The target is the putative Rickettsia 17 kDa surface antigen from Rhodospirillales.

Target sequence: MDAADNAGLQGALRQVAAKPVDEVVGWANPDSGKRGAVKILRDGYDSDNRPCREFHSVVILDKLYQHATGFLCRQPDGAWEVADLREFPLFRRPD

Starting nanobody, numbered sequentially along the chain: QVQLQESGGGLVQAGGSLRLSCAASGNTFGLIVMGWYRQAPGKEREFVAAINILLETDYADSVKGRFTISRDNAKNTVYLQMNSLKPEDTAVYYCASINDNYWGQGTQVTVSS

Folding the sequences together gives this model.
């Protein structure tokens, strides 16, 4: 992920934090050919009783897919912070 | 694990249309790339169409312009609209979750001349 890829992902995460569960937000970097999707899976709280939302992130380059889950947790200043990223094995779409 | 159930197959005259549906149930969290494959008697299974979570599509050359894949993420359902059907399109059509290698049981499409 280059800097523009990461900016696209961060923008999508900010948008998706306000979306209903399962609503997809996309991002794209035409220069790298990377694009992705994020969605919220469920709502909950961390050990400090802060609101958290579990998300699913998919990054796509050509036919290669990387995906992960993580949490967006509400900070005292009202911002969302990413935590507990869990990556899954890469896969390549056949054909 | 996910279960895939195809529907909408049948007998149709050449030049006609059919719409296949594929309903996914169970653990649908990882439905990232969905697709349709087909297998005619005595032939190997062949790719027909794919759609990913961003609604990007890909088609086999033999069906481009005639078939349209779509998906409804809220319903966990994938569709294949088949127009201008030819006898060569006769096959069992399978829905697949390509990233997980899960397959439906298939639905028969028969196109008569």
């Amino acid at each position: 992920m280059d800097a523009a890829d990461n900016a696209g992902l961060q923008g999508a995460l900010r948008q998706v934090a306000a979306k209903p569960v399962d609503e997809v937000v996309g991002w794209a970097n035409p220069d790298s050919g990377k694009r992705g999707a994020v969605k919220i899976l469920r709502d909950g709280y961390d050990s400090d009783n802060r609101p958290c939302r579990e998300f699913h992130s998919v990054v796509i380059l050509d036919k290669l897919y990387q995906h992960a889950t993580g949490f967006l947790c509400r900070q005292p200043d009202g911002a969302w912070e990413v935590a507990d990223l869990r990556e899954f094995p890469l896969f390549r779409r056949p054909d | 694990q996910v279960q895939l159930q195809e529907s909408g197959g049948g007998l149709v005259q050449a030049g006609g249309s059919l719409r296949l549906s594929c309903a996914a149930s169970g653990n649908t969290f990882g439905l990232i790339v969905m697709g349709w494959y087909r297998q005619a008697p005595g032939k190997e299974r062949e790719f027909v169409a794919a759609i990913n979570i961003l609604l990007e599509t890909d088609y086999a050359d033999s069906v481009k312009g005639r078939f349209t894949i779509s998906r409804d993420n809220a319903k966990n359902t994938v569709y294949l609209q088949m127009n201008s059907l030819k006898p060569e399109d006769t096959a069992v059509y399978y829905c697949a979750s390509i990233n997980d290698n899960y397959w439906g049981q298939g639905t028969q499409v028969t196109v008569s001349s």

All structures and effects described here come from comparing computed models, not from measurement.

## Round 1

What F29->Y/N52->V/D58->G does to predicted binding is weaken it greatly. Originally, the binder's F29 rests on target L41, H56, T69 and F88, its N52 hydrogen-bonds to target Y65, and its D58 forms a salt bridge with target R93. The variant has no reliable pose, but valine and glycine cannot supply those polar side-chain bonds.

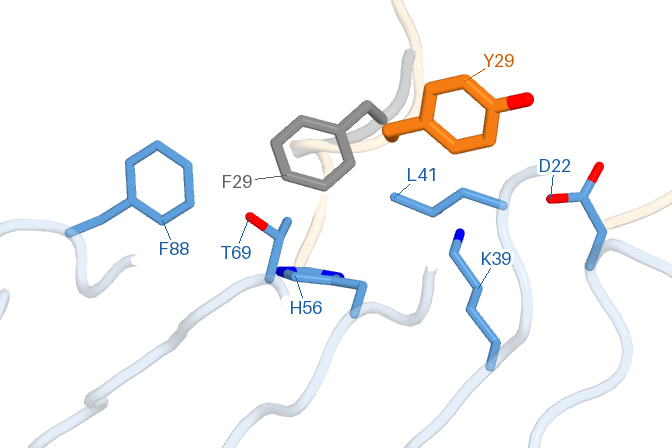
F29->Y overlaid on the earlier pose, old side chain gray and new orange, with target L41, H56, T69 and F88 in blue. Here and below, any dashes link polar atoms that lie close in one sampled model; some don't hold up in repeat predictions, and the text doesn't count them.

## Round 2

The expected effect of I53->T on affinity is severely detrimental. In CDR2, I53 lies against target V24 and A37. Threonine is smaller and more polar, so it probably covers this hydrophobic patch poorly.

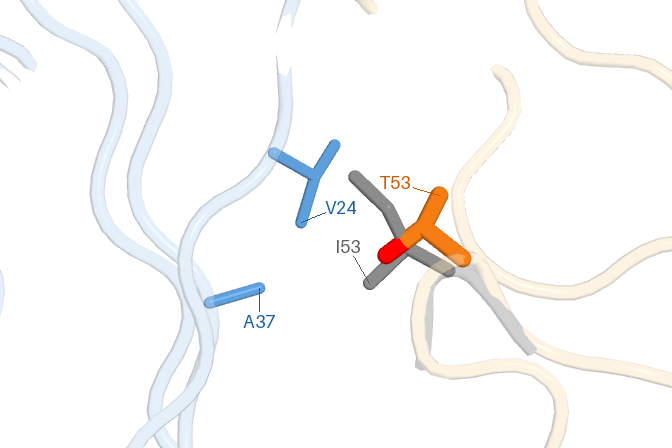
I53->T overlaid beside target V24 and A37.

## Round 3

Modeling suggests that L54->F/D58->N costs the binder much of its affinity. Its L54 fits against target R35, G36, A37 and I60, where a rigid ring may be awkward. Asparagine also removes the charge facing target R93, so either mutation could be responsible.

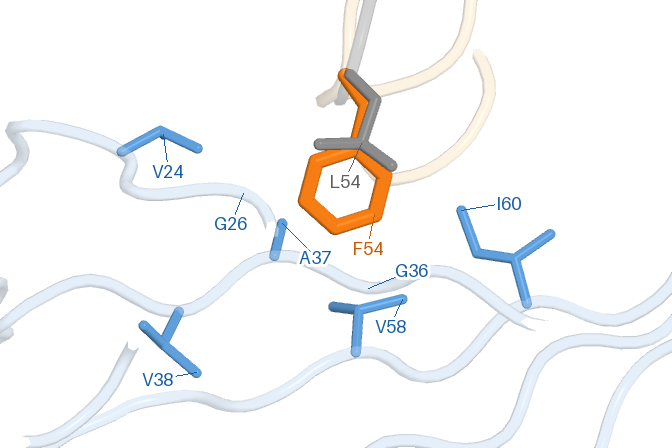
L54->F overlaid near target G36, A37 and I60.

## Round 4

The predicted grip of the L54->D/I98->L/N99->D variant loosens sharply. Aspartate brings a charge where leucine provides nonpolar packing, a likely penalty. The other mutations alter CDR3, where I98 touches target P94 and N99 touches target F91.

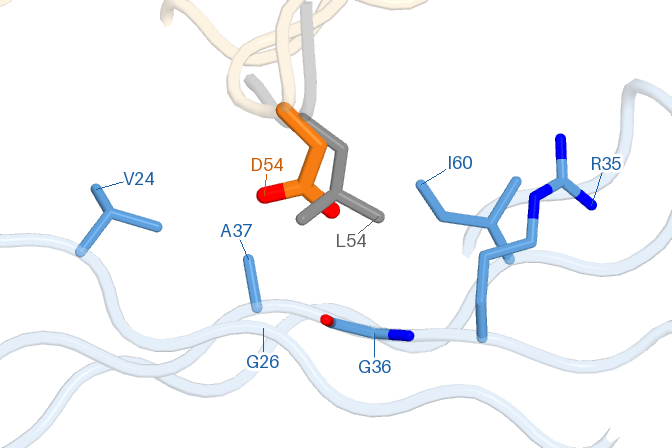
L54->D overlaid near target R35, G36, A37 and I60.

## Round 5

What E56->N does to modeled binding is weaken it drastically. The binder's E56 pairs with target R35, and asparagine is shorter and neutral, which suggests that this salt bridge matters.

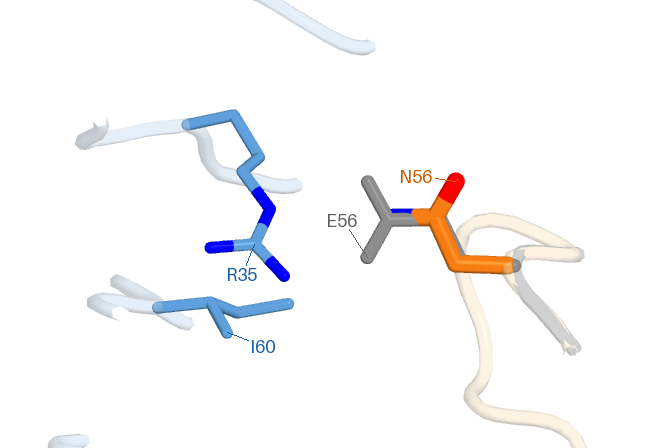
E56->N overlaid beside target R35 and I60.

## Round 6

The computed effect of V33->W/D58->Y on affinity is strongly detrimental. The binder's V33 sits among target Y65, F91 and R93, perhaps with too little room for tryptophan. Tyrosine at 58 also gives up the salt bridge to R93.

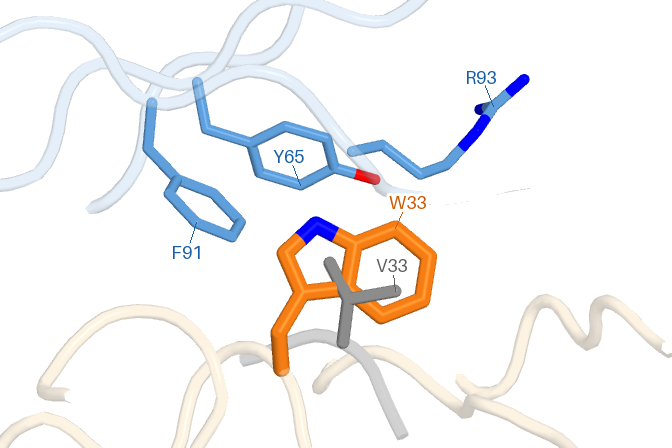
V33->W with target Y65, F91 and R93.

## Round 7

Modeling suggests a large loss of affinity upon F29->T/D58->L/I98->M. No dependable pose emerges, but threonine offers the target's L41 and F88 less nonpolar surface than phenylalanine, and leucine cannot balance the charge of target R93.

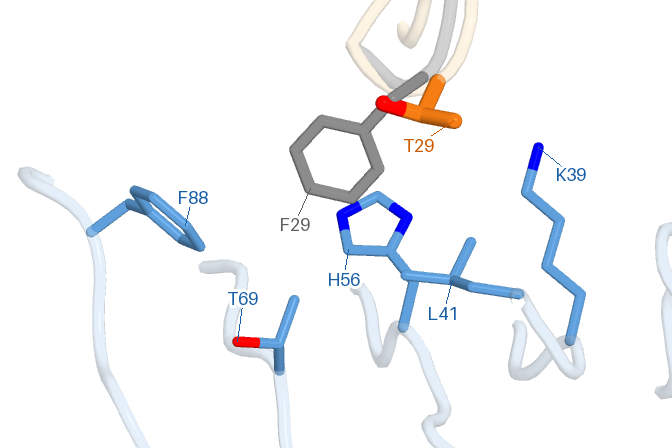
F29->T overlaid near target L41, H56, T69 and F88.

## Round 8

The modeled grip of the I32->F/A50->D/L54->Q variant loosens greatly. In CDR1, I32 nestles among target H56, V58, Y65, H67 and F91, whereas the binder's A50 only grazes target R93. Crowding at 32 or added polarity at 50 and 54 could each contribute.

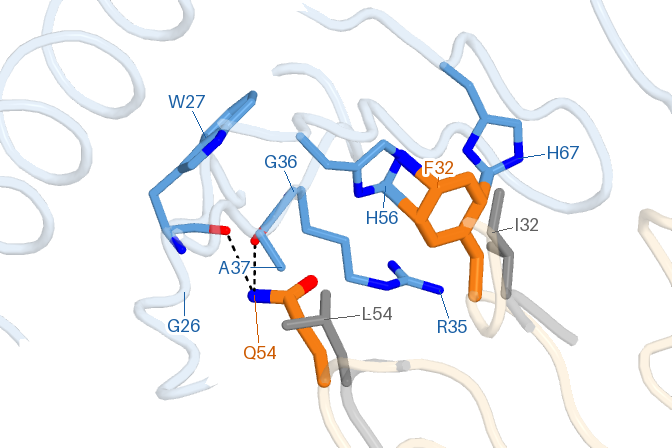
L54->Q and I32->F with target R35, A37, H56 and H67.

## Round 9

What F29->L/V33->I does to predicted binding is strengthen it, and both mutations are carried forward. L29 still touches target H56, T69 and F88, though no longer L41. I33 keeps valine's target partners, Y65, F91 and R93. Its extra carbon may fill that space better, but the contacts alone do not explain the gain.

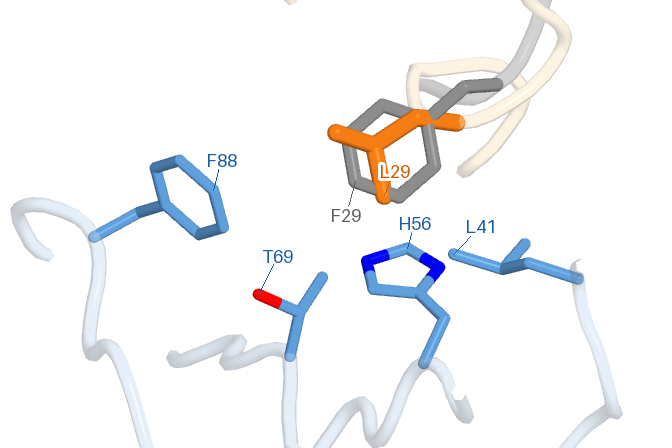
F29->L with target L41, H56, T69 and F88.

## Round 10

The expected effect of A50->F on affinity is severely detrimental, compared with the best design so far. Alanine scarcely reaches target R93, but a ring here may obstruct that arginine's approach to the binder.

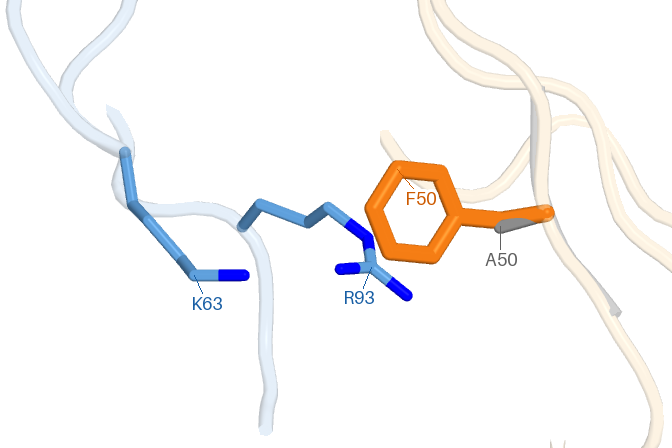
A50->F overlaid near target K63 and R93.

## Round 11

Modeling suggests that affinity falls steeply upon L54->R. A long, positive side chain replaces the leucine lying against target R35, G36, A37 and I60. Poorer packing and repulsion from R35 are both plausible.

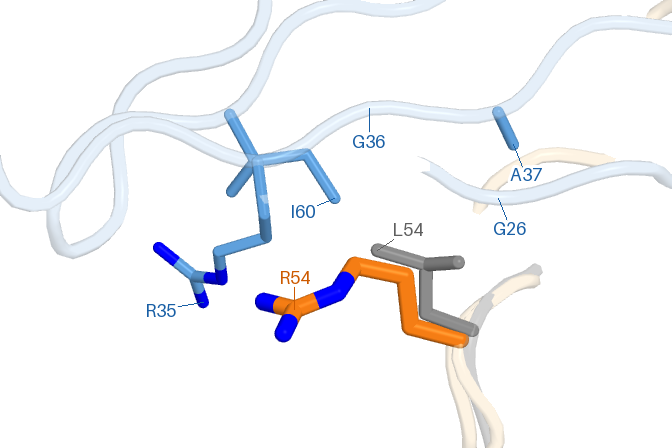
L54->R overlaid near target R35, G36, A37 and I60.

## Round 12

The predicted grip of the I32->Y variant loosens. Tyrosine adds hydrogen bonds to target H56 and H67 but loses isoleucine's contact with F91. The binder's L29 also leaves target F88, and its N76 loses a hydrogen bond to target D22. The larger ring seems to disturb more than it repays.

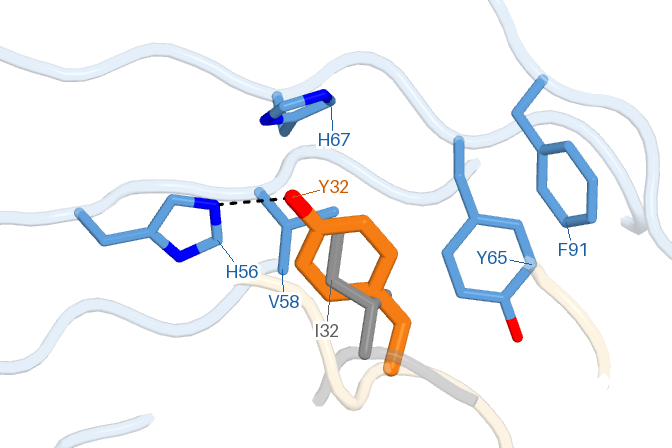
I32->Y with target H56, V58, Y65, H67 and F91.

## Round 13

What G30->F/N99->G does to computed binding is weaken it greatly. The binder's G30 has no stable partner, while its N99 leans on target F91. Without a trustworthy pose the cause is uncertain, though the new ring may compete for space with neighboring L29.

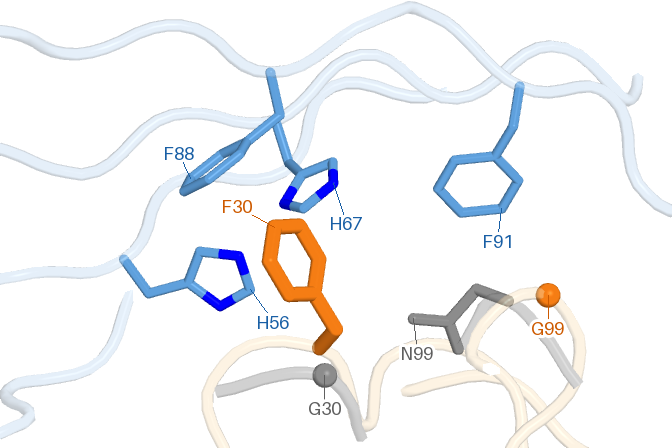
G30->F and N99->G overlaid near target H56, H67, F88 and F91.

## Round 14

The predicted effect of L29->S/G30->F/L31->I on affinity is beneficial, making this the best design so far. F30 now covers target L41, H56, T69 and F88, the patch originally held by F29. S29 makes a backbone hydrogen bond with target K39, and residue 31 still has no lasting contact.

The gain comes despite lost packing between binder I33 and target Y65, L54 and target I60, and N73 and target V24. Comparison with round 13 suggests that a small residue at 29 makes room for the ring, although no mutation is isolated here.

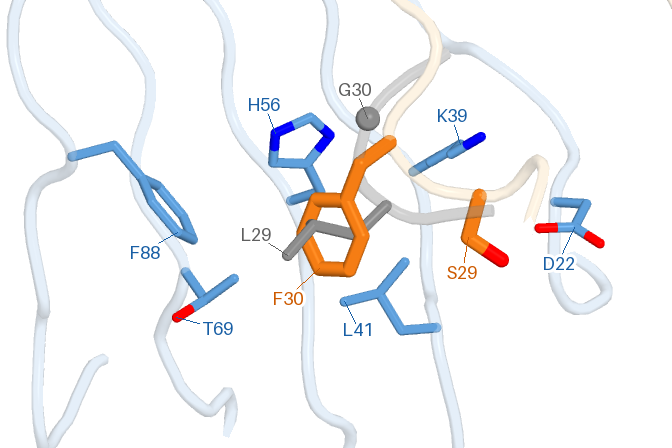
L29->S and G30->F with target K39, L41, H56, T69 and F88.

## Round 15

Modeling suggests that the binder gains affinity upon N99->G, which is kept. Glycine nearly relinquishes target F91, and the binder's D58 stops packing against target R93 while retaining the salt bridge. In exchange, I33 regains target Y65, framework Y37 hydrogen-bonds to the backbone of target P94, and framework F47 meets R93. Removing the side chain may let the target's tail settle against the framework.

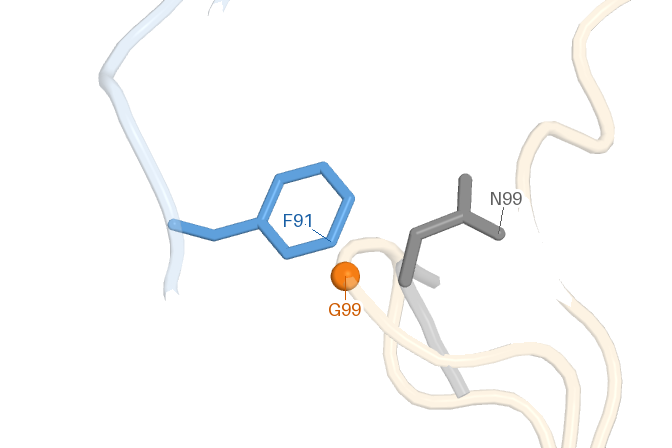
N99->G beside target F91.

## Round 16

The computed grip of the A50->D/E56->D/G99->D variant loosens sharply. D50 forms a salt bridge with target R93, D56 retains the one with target R35, and D99 touches target F91. However, the framework contacts of Y37 with target P94 and F47 with R93 disappear, as does a hydrogen bond from S29 to target D22. These losses, and the cost of stripping water from clustered acids, may outweigh the new pairing.

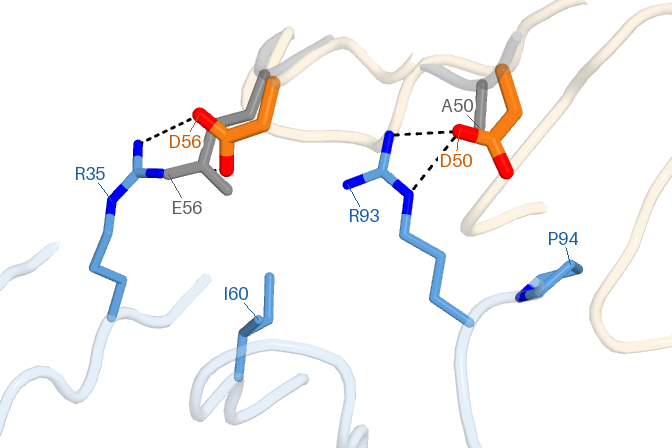
E56->D and A50->D with target R35, I60, R93 and P94.

## Round 17

What I33->F/L54->I/D58->E does to predicted binding is weaken it severely. Hydrophobicity and charge are broadly preserved, yet no convincing pose results. Shape is the likely problem: a ring against target Y65 and F91, shifted branching beside target G36, or a longer acid facing target R93.

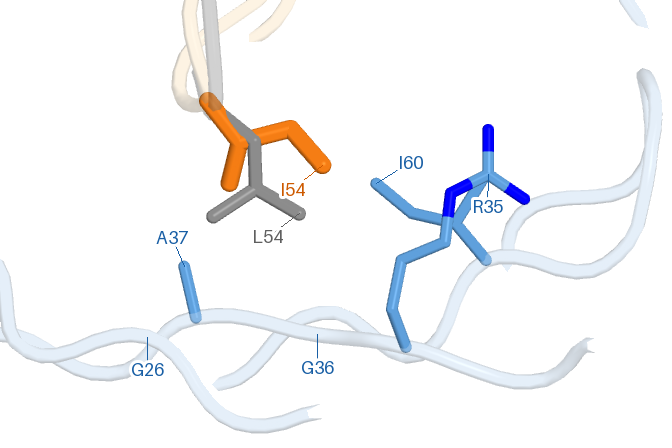
L54->I with target R35, G36, A37 and I60.

## Round 18

The expected effect of N52->D/E56->D on affinity is detrimental. Both aspartates pair with target R35 and R93, and D52 keeps the hydrogen bond to target Y65. Meanwhile, the binder's Y37 loses its bond to target P94, F47 shifts from R93 to P94, and L54 leaves target I60. Again, added salt bridges appear to come at the expense of the surrounding fit.

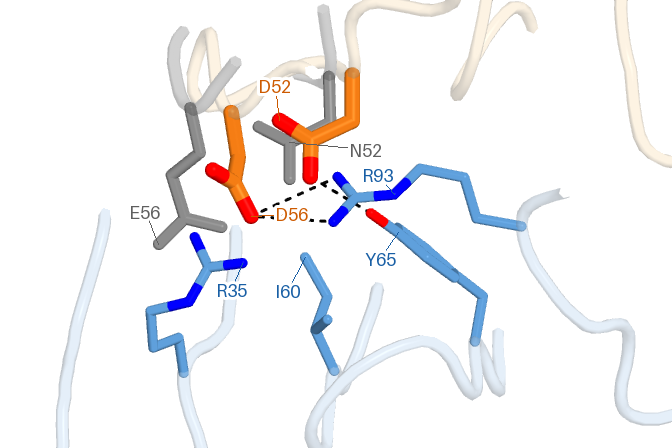
N52->D and E56->D with target R35, I60, Y65 and R93.

## What the target wants

The best design overall is that of round 15, which carries F29->S/G30->F/L31->I/V33->I/N99->G and is predicted to bind far better than the starting nanobody.

Final sequence: QVQLQESGGGLVQAGGSLRLSCAASGNTSFIIIMGWYRQAPGKEREFVAAINILLETDYADSVKGRFTISRDNAKNTVYLQMNSLKPEDTAVYYCASIGDNYWGQGTQVTVSS

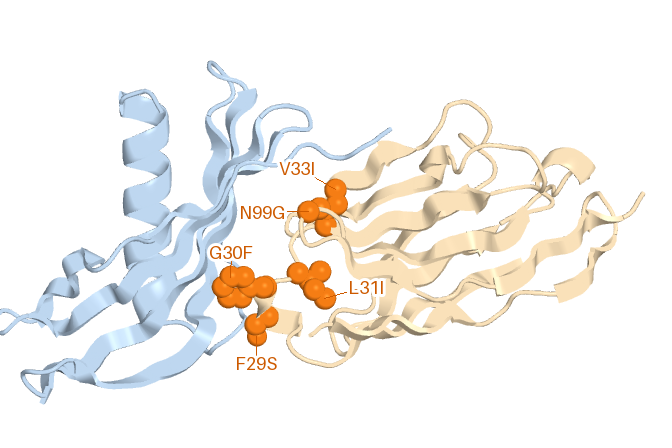
The final complex, target pale blue and binder pale orange, with side chains that differ from the start as orange spheres.

In CDR1, the predictions favor a hydrophobic side chain on target L41, H56, T69 and F88, best supplied by F30 beside a small S29. They prefer isoleucine at binder positions 32 and 33, around target Y65 and F91.

In CDR2, they favor a small A50, N52 to hydrogen-bond with target Y65, and aliphatic I53 and L54 around target A37. The acids E56 and D58 meet target R35 and R93 respectively, although D58 is never mutated alone. In CDR3, glycine is preferred at 99, apparently helping framework Y37 and F47 engage the target's tail.

The models argue against aromatic rings at binder positions 32 and 50, and possibly 33, against a polar residue at 53, and against replacing L54 or neutralizing E56. They also disfavor crowding more acids around the target's arginines, since extra polar bonds seem not to compensate for a disturbed fit.